Designing a minibinder for a putative bacterial SDR family dehydrogenase

The target is a putative SDR family dehydrogenase protein from bacteria: MASWLAADLPHLGVLVNNAGIMHASDFRGSVGFGEIRSELETNLLAPVALTAALLPMLVRNEKPTVVNVTSGLAFCPSAEFPVYCATKAALHSFTLSLRHQLTGRVRVVEIAPPIVATGLDKRSQARRPAEGSGPPVLSAETFASEAVQRFEQGEAEIVIGVANGLRQRGEALFADMNP

The starting minibinder has 67 residues: SDDDDDSEERKALEARYIKEFAVRLLERLVKQNLVVIYVSSSGSITVFSSDDDDASEEIKEVVDETN

Predicted starting complex, target first:
Amino acid sequence: MASWLAADLPHLGVLVNNAGIMHASDFRGSVGFGEIRSELETNLLAPVALTAALLPMLVRNEKPTVVNVTSGLAFCPSAEFPVYCATKAALHSFTLSLRHQLTGRVRVVEIAPPIVATGLDKRSQARRPAEGSGPPVLSAETFASEAVQRFEQGEAEIVIGVANGLRQRGEALFADMNP
Amino acid sequence: SDDDDDSEERKALEARYIKEFAVRLLERLVKQNLVVIYVSSSGSITVFSSDDDDASEEIKEVVDETN
Repeated sequence: MASWLAADLPHLGVLVNNAGIMHASDFRGSVGFGEIRSELETNLLAPVALTAALLPMLVRNEKPTVVNVTSGLAFCPSAEFPVYCATKAALHSFTLSLRHQLTGRVRVVEIAPPIVATGLDKRSQARRPAEGSGPPVLSAETFASEAVQRFEQGEAEIVIGVANGLRQRGEALFADMNP
Repeated sequence: SDDDDDSEERKALEARYIKEFAVRLLERLVKQNLVVIYVSSSGSITVFSSDDDDASEEIKEVVDETN
């Protein structure tokens, strides 16, 4: 796989790992191995393997960069999506180690989008039932504009919106996320 | 039930964030004459470069097709 990419891409500058297959599952019932494997392979194995395979080509460029899109759910899970959250937590962990190893050689950027957390979201909706409920959800356009701006400003870890609380407090928010 | 509906709403929101971010980032990187390997939300791999006048349209099409 990577050998054909190397032959055709002498100028590879950036790898963007934006994979995010998401399946709800309830382990008290029947869970599908195919969905589990797909989430693990797509969200975690592929970014890790592609990084390893493409790194030799990336380092030949002036400003080589790897961008890994994680999630606020990397920092504190929603139990409704146990495999997805596990893959994003693992990718966050991998990204930290990768950035350390490649300091001074490859720019490694994490982008963690805000997410609508089940427990926090339901609590917010309950507080304002009469008017379209809950605090305003950050628009995709505003998220993307902020993420790109901070990327261009050189930030290494770009956590946006409600994901900041999850990044700061981690599992301390688990009960709030999962009432 | 309500739990299933909330799950689909969260999936849709995640998809919108990922899609909008991908389009904007890829357009900026390609405009800078960078060659980009993009791994989509579904795991598809696409290569973008500045050699094509239609790069912006190609980016939008690829991102739309992977959602």

All structures and binding outcomes here are computed predictions, with no experiments behind them.

Candidate 1. First up is F21M, predicted to be indistinguishable from the parent sequence. On the binder's first helix, F21 sits among the target's V69, I111, F143, A147 and V148. Methionine keeps V69 and F143, gives up the rest and reaches A144, so another hydrophobic side chain seems able to serve here. With nothing gained overall, F21 stays.

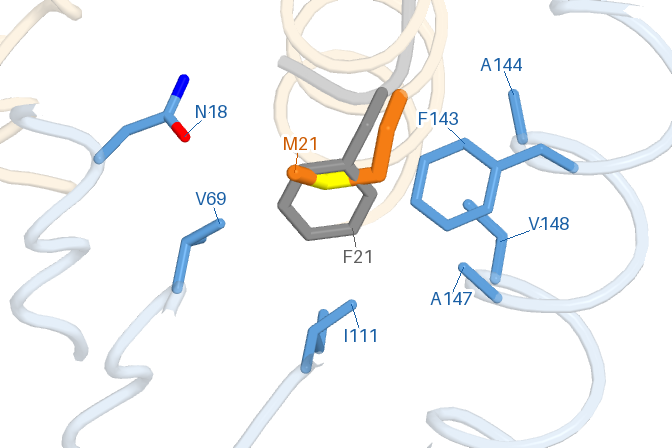
F21M, with the old side chain in gray, the new one in orange and target residues including V69, I111 and F143 in blue. Throughout, dashed lines are the polar contacts of just the one model drawn; some don't hold up in repeat predictions, and the text doesn't count them.

Candidate 2. If L13Y/R24N goes ahead, the parent sequence is expected to remain the better binder. Both mutations lie on the first helix. L13 rests against target V116, whereas tyrosine only grazes P114 and V137. The shorter asparagine at 24 trades target E141 and A144 for V148, and binder R10 also loses V116. Either mutation could be responsible, and neither is kept.

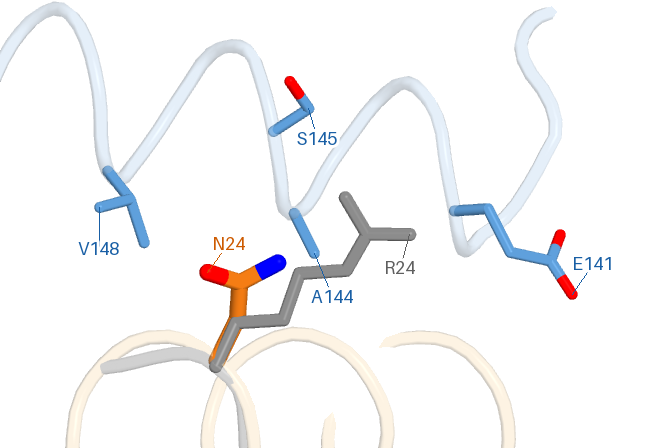
R24N beside target E141, A144, S145 and V148.

Candidate 3. In summary, L29M/S41N is a large predicted setback. In the parent sequence, helix residue L29 touches target V14 and F151, while loop residue S41 forms a backbone hydrogen bond with target G20. The mutant cannot be placed reliably on the target, so there are no new contacts to explain the loss. Both mutations are dropped.

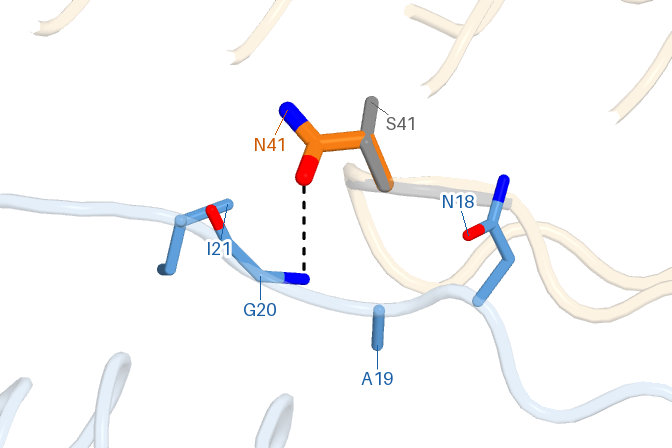
S41N near target N18, A19, G20 and I21.

Candidate 4. The short version for R10A: better predicted binding. This helix arginine lies against target F81, V116 and T118 and hydrogen bonds to T118. Alanine keeps only F81, while binder R28 picks up target V148. The contacts alone hardly explain the gain, though alanine favors helices and may avoid the cost of pinning down a long, flexible side chain. R10A joins the parent sequence.

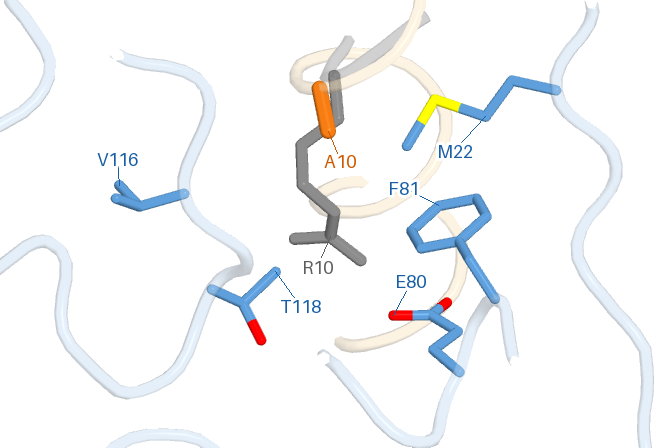
R10A with target M22, F81, V116 and T118.

Candidate 5. V36W/S41V goes down as far looser than the parent sequence in the prediction. V36, on the binder's first strand, touches target V14, and the S41 backbone bonds to target G20 and I21. No dependable bound arrangement emerges for the mutant. Tryptophan might crowd the strand, or branched valine might strain the loop, but the effects cannot be separated. The pair is discarded.

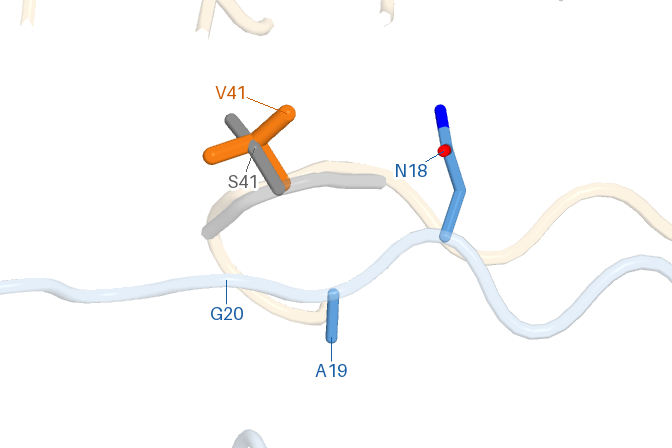
S41V next to target N18, A19 and G20.

Candidate 6. L13I/V36I is flagged with much weaker predicted binding. Helix position 13 loses its contact with target V137 and finds no stable replacement, while strand position 36 still meets V14. Binder Y17 and V35 also stop packing against target L138 and H11, respectively. Both swaps preserve hydrophobicity, which suggests that shape matters at one or both sites. The parent sequence stands.

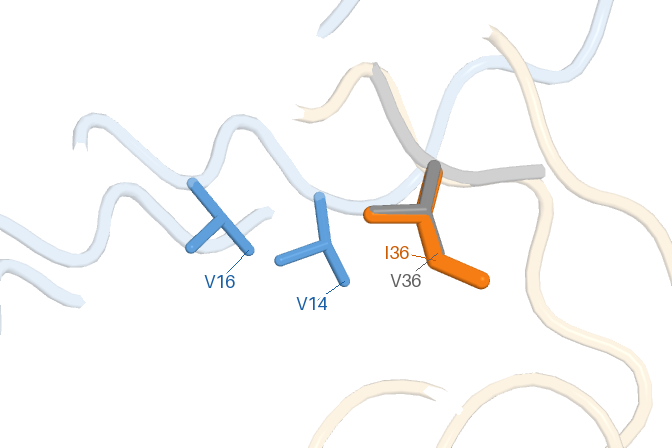
V36I alongside target V14 and V16.

Candidate 7. With I37L/S42D in place, the candidate is predicted to outperform the parent sequence. Leucine preserves the strand's backbone hydrogen bonds to target V14 and V16 and its contact with L5 and L15, but leaves L9, L12 and L54. Loop position 42 only brushes the target before and after. Binder F21 gains target A144, and binder E14 loses packing against Y84. These shifts offer no clear explanation, but both mutations are carried forward.

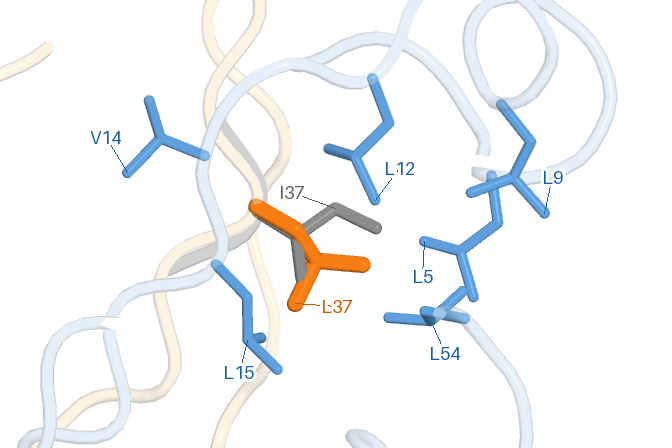
I37L among target L5, L9, L12, L15 and L54.

Candidate 8. D6Y/S49A adds up to a predicted setback. Near the start of the helix, D6 forms a salt bridge with target K122. Tyrosine lies against T118, D121 and K122 and hydrogen bonds to D121, but has no charge to pair with the lysine. That may be the cost, although S49A, in a loop without lasting target contact, could act indirectly. Neither is retained.

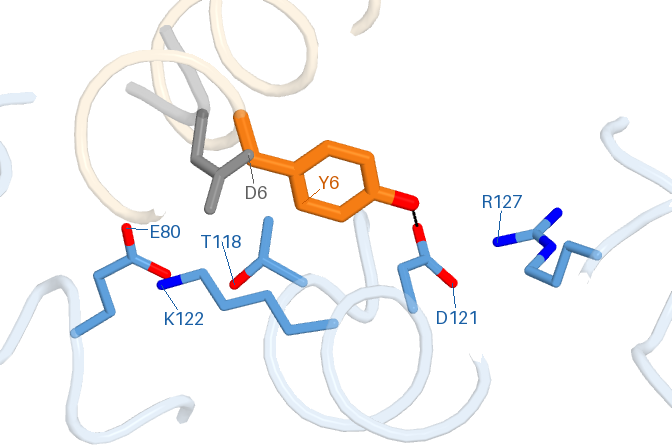
D6Y near target T118, D121 and K122.

Candidate 9. In brief, E14H/L29F is expected to bind much worse. On the helix, histidine loses the hydrogen bond from E14 to target Y84. Phenylalanine at 29 keeps target V14 and F151 and adds V16, yet binder L25 loses V16 and binder F21 loses V69. The ring may be displacing its neighbors, though the missing hydrogen bond could also contribute. Both are set aside.

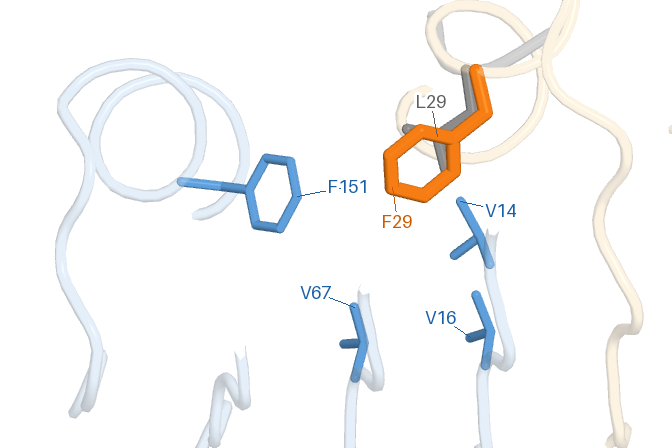
L29F with target V14, V16, V67 and F151.

Candidate 10. The entry for V35Q reads looser predicted binding than the parent sequence. On the first strand, valine contacts target H11 and L12 and pairs with the G13 and V14 backbone. Glutamine keeps all this, reaches L9 and adds hydrogen bonds to the H11 and L12 backbone. The extra contacts do not explain the decline; perhaps they fail to repay the cost of stripping water from a polar amide. V35 stays.

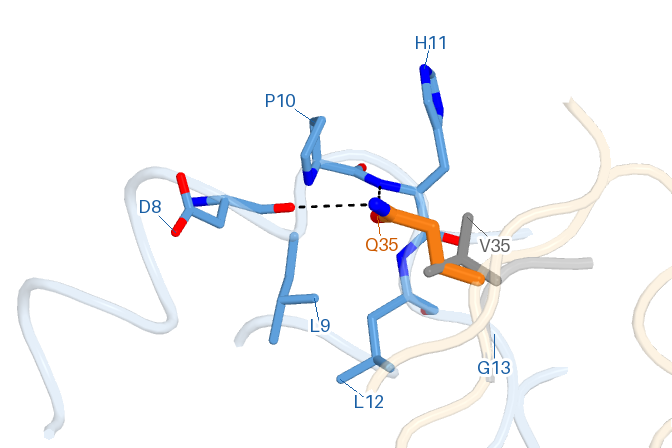
V35Q beside target L9, H11, L12 and G13.

Candidate 11. I18A/R24E is flagged as about level with the parent sequence in predicted binding. I18 only skims target N18, while alanine makes a backbone hydrogen bond to it. Farther along the helix, glutamate at 24 keeps target A144 and adds V148. The tolerated charge reversal suggests that a positive charge is not essential there, although the mutations could offset each other. Neither is adopted.

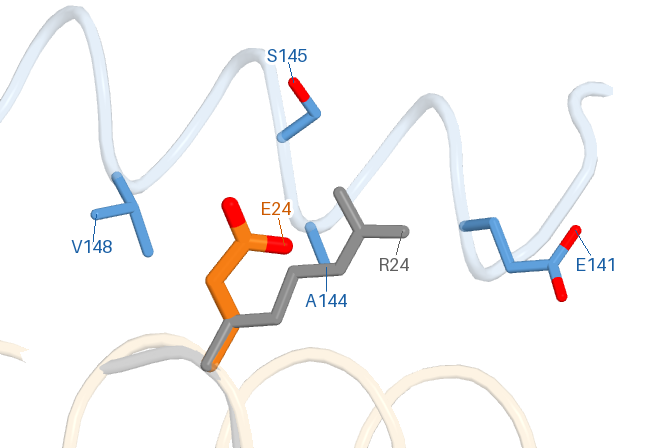
R24E facing target E141, A144, S145 and V148.

Candidate 12. If Y17H is made, the parent sequence is predicted to keep the advantage. This helix tyrosine nestles against target P114, L138, S139, A140 and F143 and hydrogen bonds to the L138 backbone. Histidine retains that bond and gains I115, but stops packing against P114 and L138. Binder D6 also loses its salt bridge. The larger, less polar ring seems to suit this surface better, and Y17 remains.

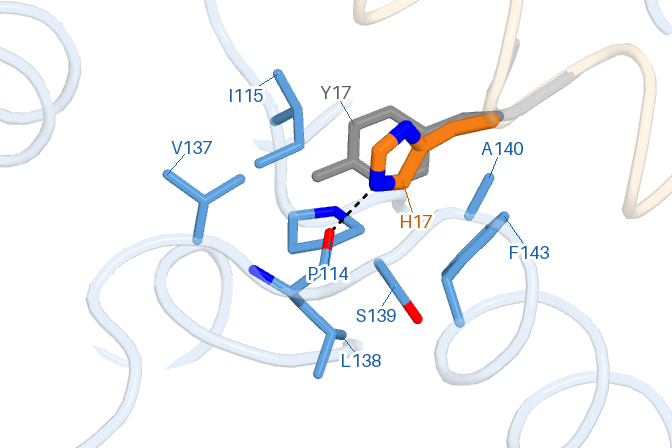
Y17H among target P114, I115, L138, A140 and F143.

Candidate 13. The summary for F21W/T46L is a major predicted setback. Tryptophan reaches target V16 and N18, hydrogen bonding to the latter, but gives up the contacts F21 makes with A147 and V148. Binder L25 loses V16 too. Position 46, on the second strand, has no persistent target contact either way. An oversized ring is a plausible cause, though T46L cannot be excluded. Both are rejected.

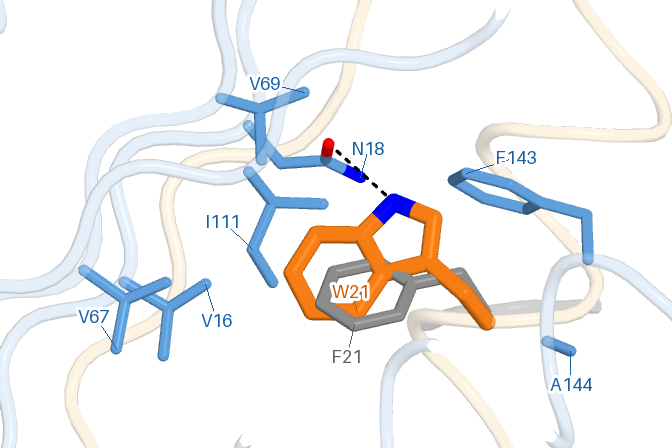
F21W surrounded by target V16, N18, V69, I111 and F143.

Candidate 14. The short version for I18L/L34R: binding is expected to improve. Where I18 scarcely meets target N18, leucine settles against it and makes a backbone hydrogen bond. In the loop before the first strand, arginine keeps the contact L34 has with target V14 and adds hydrogen bonds to T65 and the K63 backbone, despite that lysine's nearby positive charge. Binder E14 also gains packing against target G20, M22 and Y84. Either mutation may drive the gain, and both enter the parent sequence.

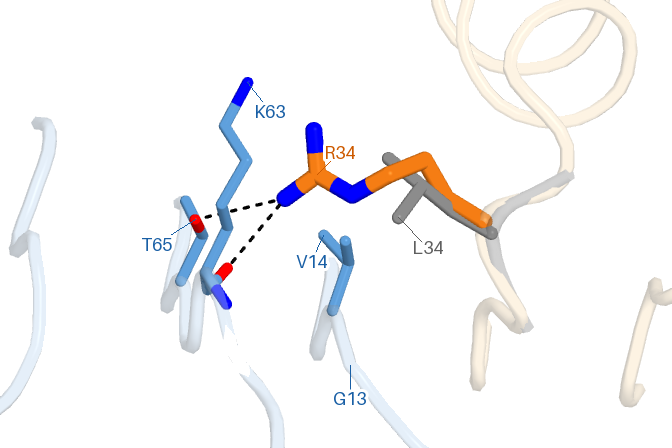
L34R near target G13, V14, K63 and T65.

Candidate 15. E14L/Y38F goes down as on par with the parent sequence in modelled binding. On the helix, leucine still touches target M22 and Y84 but loses G20, I115 and the hydrogen bond to Y84. On the strand, phenylalanine stays against target V16 and N18 without tyrosine's hydrogen bond to N18. These bonds appear dispensable when hydrophobic contact remains, at least in this combination. The parent sequence is unchanged.

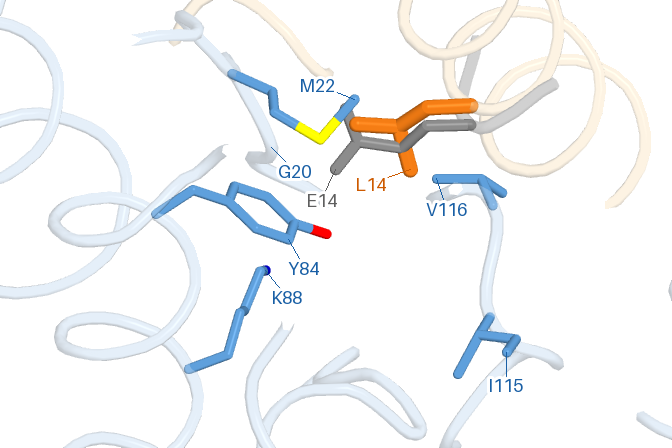
E14L with target G20, M22, Y84 and I115.

Candidate 16. L37W/S40Y is flagged with far weaker predicted binding. Tryptophan adds target L5, L9 and L12 to leucine's current partners, L15 and L54, while position 40 remains at the fringe of the interface. However, binder V39 loses its backbone hydrogen bond to target N18, and binder E14 loses G20 and M22. The added bulk may disturb the strand pairing. Neither mutation is kept.

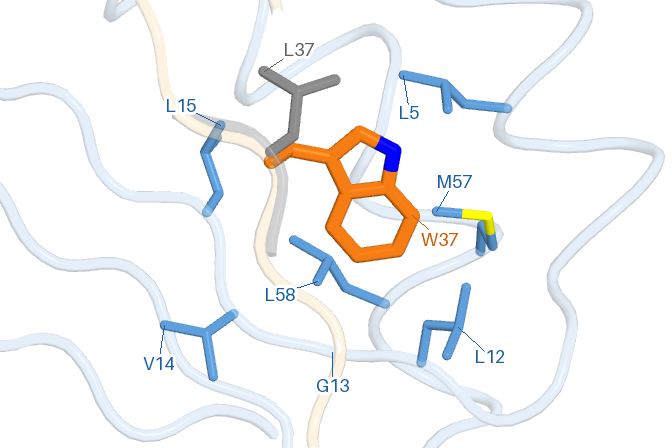
L37W among target L5, L12, L15, M57 and L58.

The best design overall carries R10A/I18L/L34R/L37 in place of I37/S42D, has a confidently modelled interface and is predicted to bind far better than the start: SDDDDDSEEAKALEARYLKEFAVRLLERLVKQNRVVLYVSSDGSITVFSSDDDDASEEIKEVVDETN

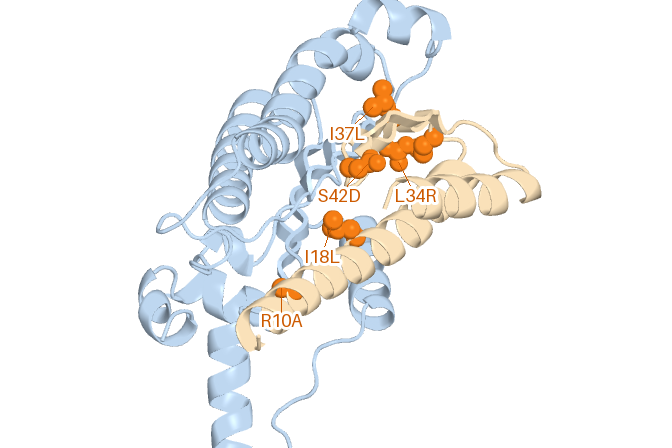
The final complex, with the target in pale blue, the binder in pale orange and side chains that differ from the start as orange spheres.

The predictions favor a binder that pairs a strand with the target's backbone and lays a helix across the neighboring hydrophobic surface. Binder V35, L37 and V39 hydrogen bond along target G13, V14, V16 and N18, and S41 continues the pairing to G20. Modest hydrophobic side chains suit this strand. Just before it, R34 reaches target K63 and T65, an arrangement favored in combination with L18.

On the binder's helix, the favored pattern is a small residue at 10, tyrosine at 17, phenylalanine or methionine at 21, and leucines at 13, 25 and 29. Binder D6 and R28 supply salt bridges to target K122 and E152. Binder positions 14, 24 and 38 appear to allow some changes in charge or polarity.

The predictions argue against glutamine at 35 and histidine at 17. They also disfavor candidates with larger aromatics at 21, 29, 36 or 37, or with replacements for D6, L13 or S41, although that evidence comes from paired mutations. Extra contacts alone are a poor guide, especially when they come at the expense of strand pairing or a neighbor's packing.